# Nanobody substitutions against a TIGR02594 family protein

The target is a TIGR02594 family protein from Hyphomicrobiales.

Target sequence: MADPVWLREAERHLGTREWPGRRHNPSVVTFFAKAGFAGIRDDETPWCAAFVNAVLANIHLPTTGKLTARSFLNWGKPISSAERGAIAVFRRGLSTWQGHVGFVLEADATHIILLGGNQSNAVTKAGYPRSKLLGLRWPSAS

Starting nanobody (VHH), numbered sequentially rather than by an antibody scheme: QVQLVESGGGLVQAEGSLRLSCLVSGDYFDNAIMGWYRQAPGKQREFVARIISPSSIKYADSVRGRFTISKDNSKKTLYLQMGSLQPEDTAVYYCRLDVVRDYWGQGTQVTVSS

A model of the two together, with the target as the first chain:
Amino acid sequence: MADPVWLREAERHLGTREWPGRRHNPSVVTFFAKAGFAGIRDDETPWCAAFVNAVLANIHLPTTGKLTARSFLNWGKPISSAERGAIAVFRRGLSTWQGHVGFVLEADATHIILLGGNQSNAVTKAGYPRSKLLGLRWPSAS
Amino acid sequence: QVQLVESGGGLVQAEGSLRLSCLVSGDYFDNAIMGWYRQAPGKQREFVARIISPSSIKYADSVRGRFTISKDNSKKTLYLQMGSLQPEDTAVYYCRLDVVRDYWGQGTQVTVSS
């Protein structure tokens, strides 16, 4: 089984992290630029959506053009199964507007494991409860 | 930057119990996917248990019902409570943390005598 090209592109960034203190990792700043927000030059602005959009832009797939995680709820086509390579959007806390977004690596009955940006200030693998899942998306173009 | 130190292994009689601990140093513990693996002499390393959260735990069929995985975020420690131990549970037990890449401890020996 071959991984989708966007998932392989995302995996290239595992370990990219915010730098401590006042310095900013140029790789994180570049995610904003690739997402269409070159004016953001710090790594303290939330960047999970910027990361996903940068990955998509790098392989010439449509982006959302936005920095909000929930913008991905209208991206691509909806799917019902947490397939490896899907884009998953999660609610964050009690917020009605904030969220988290990343690429699905695997799932079980209660959790989905995401490859995502801004997870513990880095691009990492982390698990999220399905009870907070807002949507699963797949690229519709080709 | 990440170190995993296992402890709690030893010699125990069949049907006995042991509790393994894995102390994690580093920044990634709270969101890390963690687990236990084991390797008997002459065999490949095999999966034992994985935890993401108290509500997301997976066990190998051979240990389900006998072993309990847990973690304590405040102590940055992963646990494996092993009960009803059998000689076939004899192995070196390794702690695993998967966050950026796989990190492994050096292992702790568990020996179950009949």

All structures and binding effects on this page are computed predictions, and none has been measured.

## The binder's CDR loops

It would seem that D27E, in CDR1, leaves predicted affinity for the target about where it was. The starting design has no reliably modelled position on the target, and in the mutant E27 finds no lasting partner. Glutamate keeps the negative charge and adds a methylene of reach, to no evident benefit. The starting design remains the template, meaning the best design so far, on which each new mutant is built.

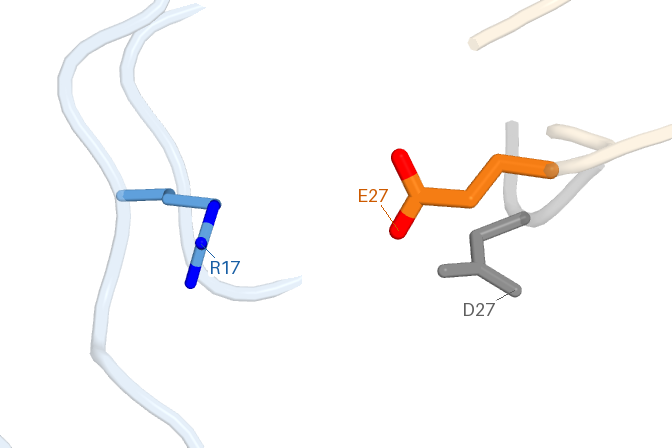
D27E near target R17, with the old side chain in gray, the new one in orange and target residues in blue. Throughout, dashed lines are the polar contacts of just the one model drawn; the discussion ignores those that don't recur across predictions.

The binder with S53K, in CDR2, is expected to bind the target less avidly than the template. A small hydroxyl side chain gives way to a long, positively charged one. Neither version can be placed on the target with confidence, so contacts do not explain the decline. S53 stays.

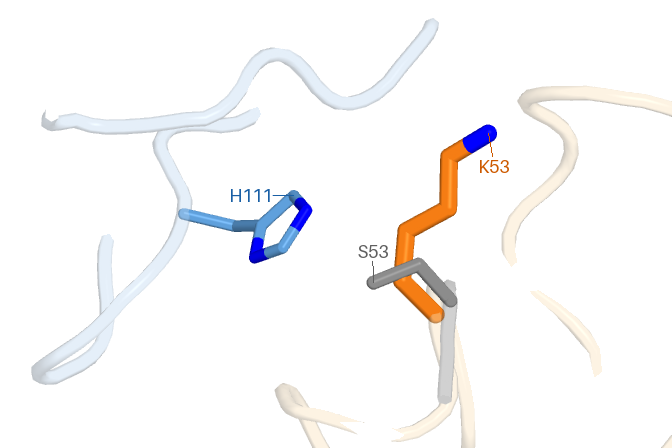
The S53K substitution, shown with target H111.

Predicted binding strength for the V99P mutant seems lower than for the template. Proline restricts the backbone and may bend CDR3 unfavorably, but the binding geometry is uncertain both before and after, so this is conjecture. The substitution is dropped.

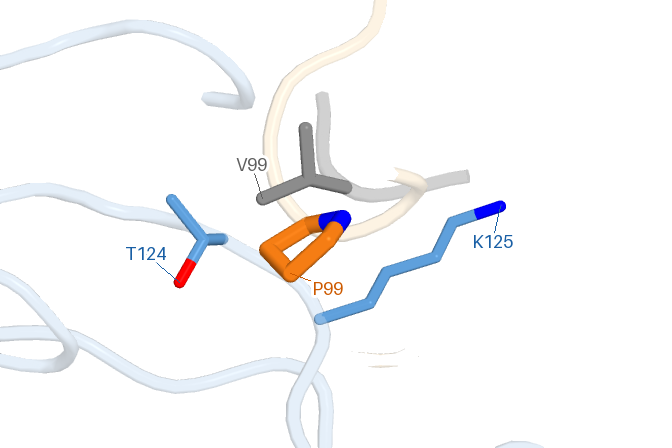
The V99P substitution, shown with target T124 and K125.

The S56L mutant's modelled engagement with the target likely fades. Leucine replaces a small CDR2 residue that can hydrogen bond with a larger, purely hydrophobic one. Neither complex is defined well enough to show which difference matters, and the template keeps serine.

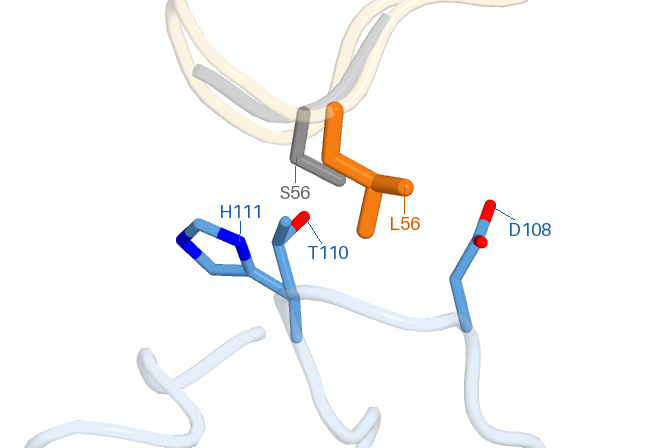
The S56L substitution, shown with target D108, T110 and H111.

When it comes to R50K, also in CDR2, predicted binding gets worse. Lysine preserves the positive charge, which suggests that arginine's reach or its broad, hydrogen-bonding guanidinium group is useful here. There are no dependable contacts for either residue to confirm this. R50 is retained.

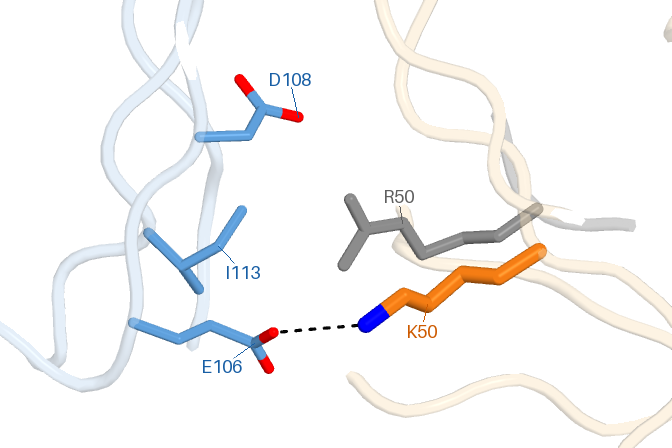
The R50K substitution, shown with target E106, D108 and I113.

## CDR3 and target residues V123 to K125

In this binder, V100S is predicted to boost binding. The nanobody now takes up a recognizable position on the target, with the backbone of its V99 hydrogen bonded to the backbone of target K125. S100 itself only brushes target L14, G15 and V123, too lightly to account for the gain. One possibility is that removing a β-branched side chain lets CDR3 settle beside the target strand. This mutant becomes the template.

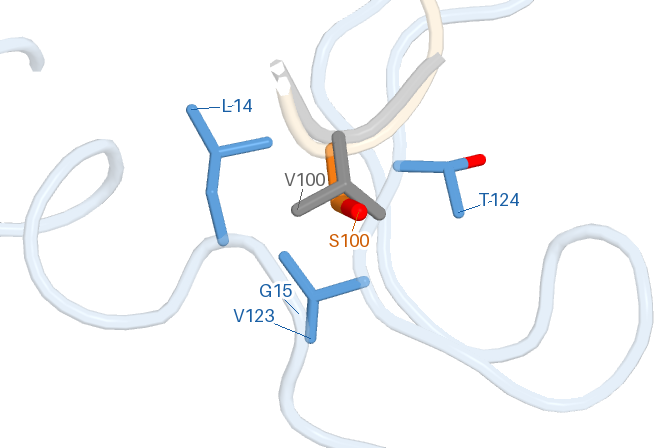
The V100S substitution, shown with target L14, G15, V123 and T124.

It would seem that V99A leaves computed affinity higher than the template's. The backbone hydrogen bond from V99 to target K125 disappears, and A99 makes only glancing contact with target L14, T124 and K125. The gains lie elsewhere: binder F29 now rests against target A126, and binder S100 forms a backbone hydrogen bond to target T124. The smaller side chain may let CDR1 and CDR3 seat better, so that losing a local contact benefits the interface as a whole. V99A is carried forward with V100S.

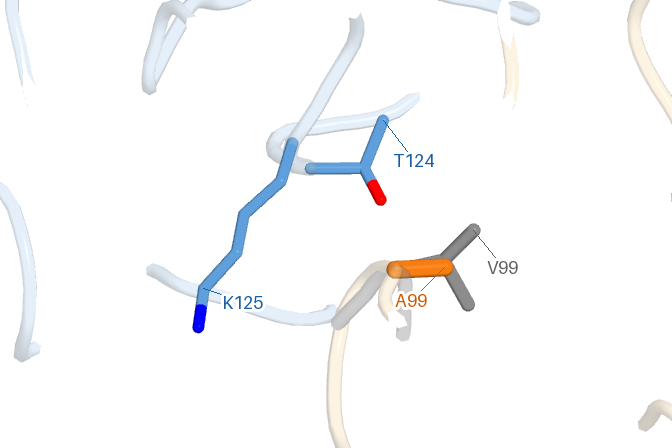
The V99A substitution, shown with target T124 and K125.

## CDR1 and the target surface around A126

The binder with F29Y is predicted to bind more avidly than the template. F29 lies against target S120 and A126. Y29 keeps that packing, extends it to target T124, and hydrogen bonds to T124 and to the backbone of target K125. Tyrosine differs only by its hydroxyl, so the likely explanation is that the ring holds this group within reach of polar atoms on the strand. F29Y joins the template.

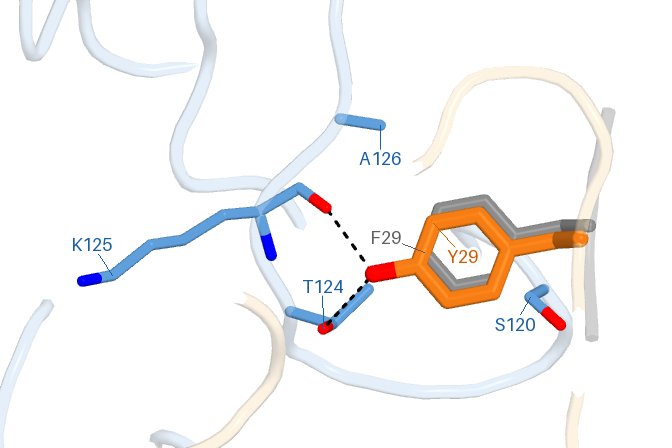
The F29Y substitution, shown with target S120, T124, K125 and A126.

Modelled binding strength for the I33P mutant seems far lower than for the template. I33 nestles against target I113, K125 and A126, whereas proline keeps only I113. The effect spreads along CDR1, as Y29 loses its packing with target A126 and its hydrogen bonds to T124 and the K125 backbone. New hydrogen bonds link binder Y29 to target R17 and the binder's A99 backbone to target T124, and binder N31 meets target A126, but these evidently do not compensate. Proline probably reshapes the loop as well as removing hydrophobic contact. The template is unchanged.

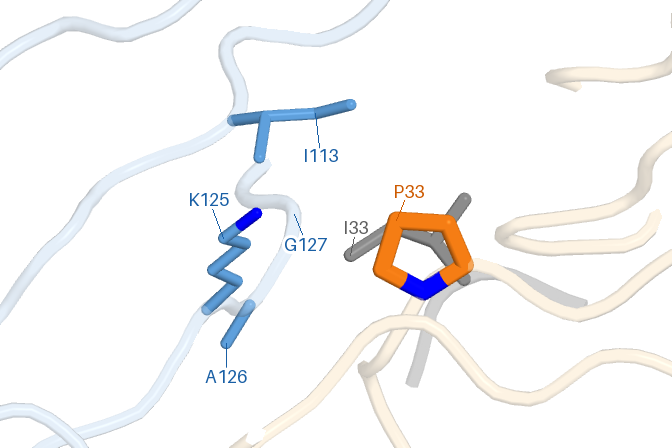
The I33P substitution, shown with target I113, K125, A126 and G127.

The Y29Q mutant's predicted engagement with the target likely weakens. Glutamine still touches target S120, but gives up the packing with T124 and A126 and the hydrogen bonds to T124 and the K125 backbone. Its amide can form hydrogen bonds in principle, yet a flexible polar chain appears to be a poor substitute for a hydroxyl on a rigid ring. Y29 stays.

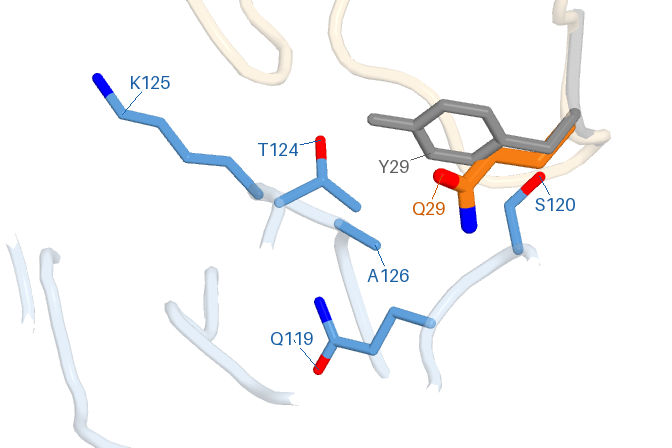
The Y29Q substitution, shown with target Q119, S120, T124, K125 and A126.

When it comes to I33W, computed binding gets much worse. Despite its larger surface, tryptophan packs only against target I113 and loses isoleucine's contacts with K125 and A126. The broad, flat indole probably does not fit where the compact aliphatic side chain does. Together with I33P, this suggests that hydrophobicity needs a particular shape here. The mutant is set aside.

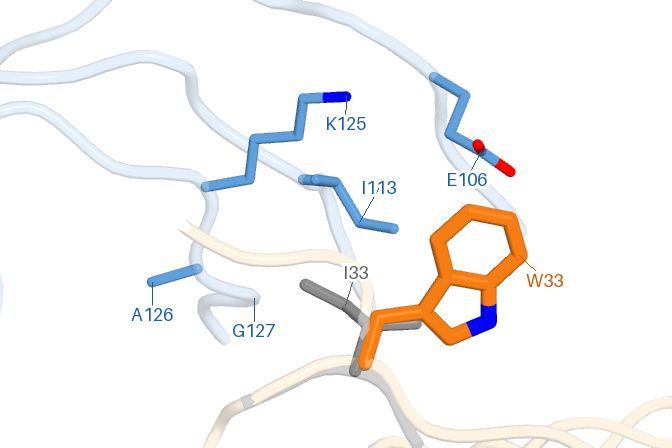
The I33W substitution, shown with target E106, I113, K125, A126 and G127.

In this binder, Y29I is expected to reduce binding. Isoleucine sits against target Q119 and S120, without tyrosine's packing and hydrogen bonds along target T124 to A126. A polar and a hydrophobic replacement thus lose the same stretch of strand, which points to a need for tyrosine's combination of ring, length and hydroxyl. The template keeps Y29.

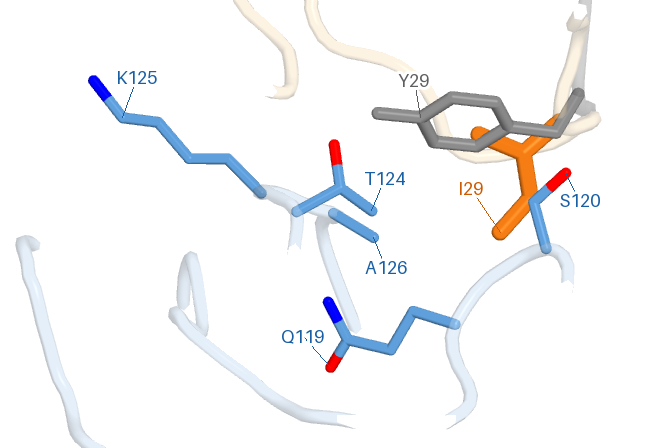
The Y29I substitution, shown with target Q119, S120, T124, K125 and A126.

## CDR2 and CDR1 around target H111, I113 and G127

It would seem that S56L, now made on the template carrying F29Y, V99A and V100S, leaves predicted affinity far lower. Here S56 hydrogen bonds to target D108 and lies against target H111. With leucine, the binder no longer has a trustworthy placement at all. Losing the hydroxyl and putting nonpolar bulk beside a carboxylate is a plausible cause, consistent with the decline from the same substitution in the starting design. Serine is kept again.

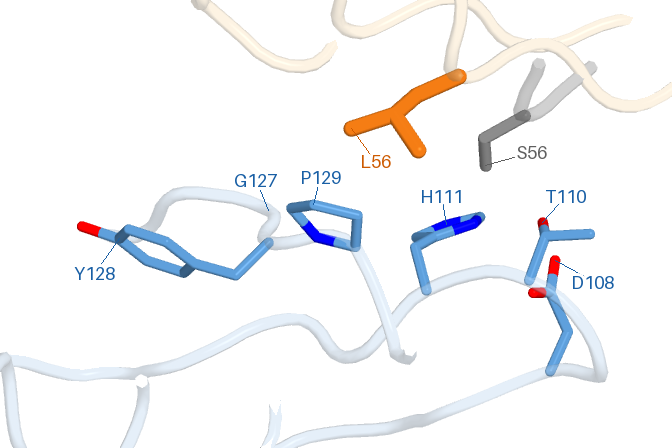
The S56L substitution, shown with target D108, T110, H111, G127, Y128 and P129.

The binder with I33T is predicted to bind much less avidly than the template. Threonine merely grazes target I113 and lacks isoleucine's packing with K125 and A126. The salt bridge between binder R50 and target E106 is also lost. Threonine shares isoleucine's β-branch but is shorter and more polar, so branching alone appears insufficient, and packing here may also help position CDR2. I33 remains.

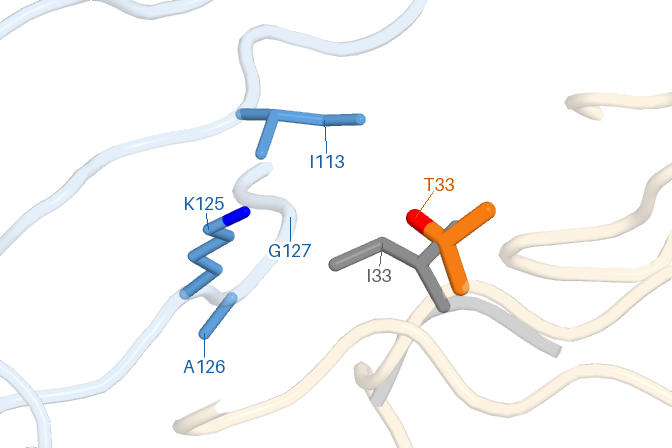
The I33T substitution, shown with target I113, K125, A126 and G127.

Computed binding strength for the N31S mutant seems far below the template's. N31, in CDR1, pairs backbone to backbone with target G127, and its side chain also hydrogen bonds to the G127 backbone. Serine preserves the main-chain pairing but loses the side-chain bond, presumably because it is too short. The size of the drop suggests that the asparagine amide helps fasten CDR1 to the strand. The substitution is not carried forward.

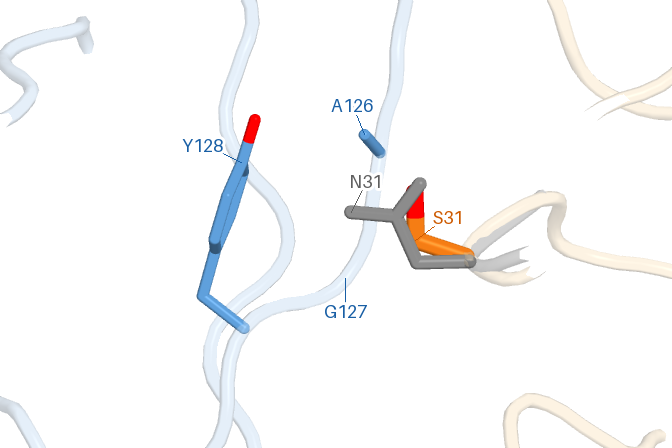
The N31S substitution, shown with target A126, G127 and Y128.

## The whole interface

The best design combines F29Y, V99A and V100S. It is predicted to bind far better than the starting nanobody, although its interface is modelled with only moderate confidence.

Final sequence: QVQLVESGGGLVQAEGSLRLSCLVSGDYYDNAIMGWYRQAPGKQREFVARIISPSSIKYADSVRGRFTISKDNSKKTLYLQMGSLQPEDTAVYYCRLDASRDYWGQGTQVTVSS

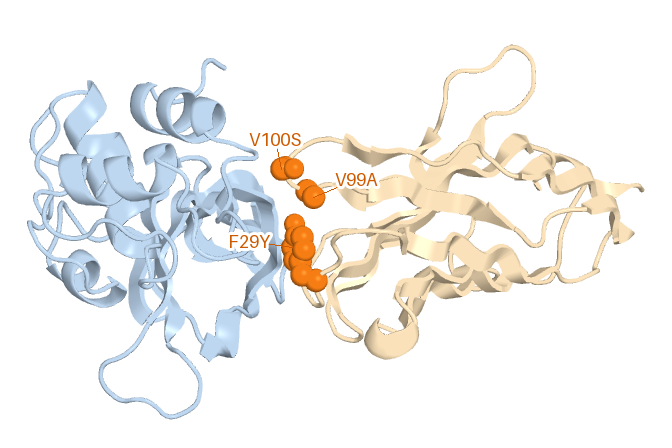
The whole final complex, with the target in pale blue, the binder in pale orange and the side chains that differ from the start as orange spheres.

The predictions favor a binder whose CDR1 fits closely along the target strand from T124 to G127. That means tyrosine at binder position 29 for packing and hydrogen bonding, asparagine at 31 to reach the target's G127 backbone, and isoleucine at 33 to cover target I113, K125 and A126. Binder D27 adds a salt bridge to target R17, though glutamate does about as well in the starting design.

In CDR2, the favored residues complement a partly acidic surface. R50 forms salt bridges with target E106 and D108, while the small polar S53 and S56 hydrogen bond to target H111 and D108, respectively. Binder I52 lies against target H111, I113 and G127, and binder S55 makes a backbone hydrogen bond to target T110. In CDR3, D98 packs and pairs its charge with target K125, and the small residues alanine at 99 and serine at 100 are preferred to valine. No mutant tests I52, S55 or D98, so their roles rest on the modelled structure alone.

The predictions argue most strongly against proline, tryptophan or threonine at binder position 33, serine at 31 and leucine at 56. They also disfavor glutamine or isoleucine at 29 and, in the starting design, lysine at 50 or 53 and proline at 99.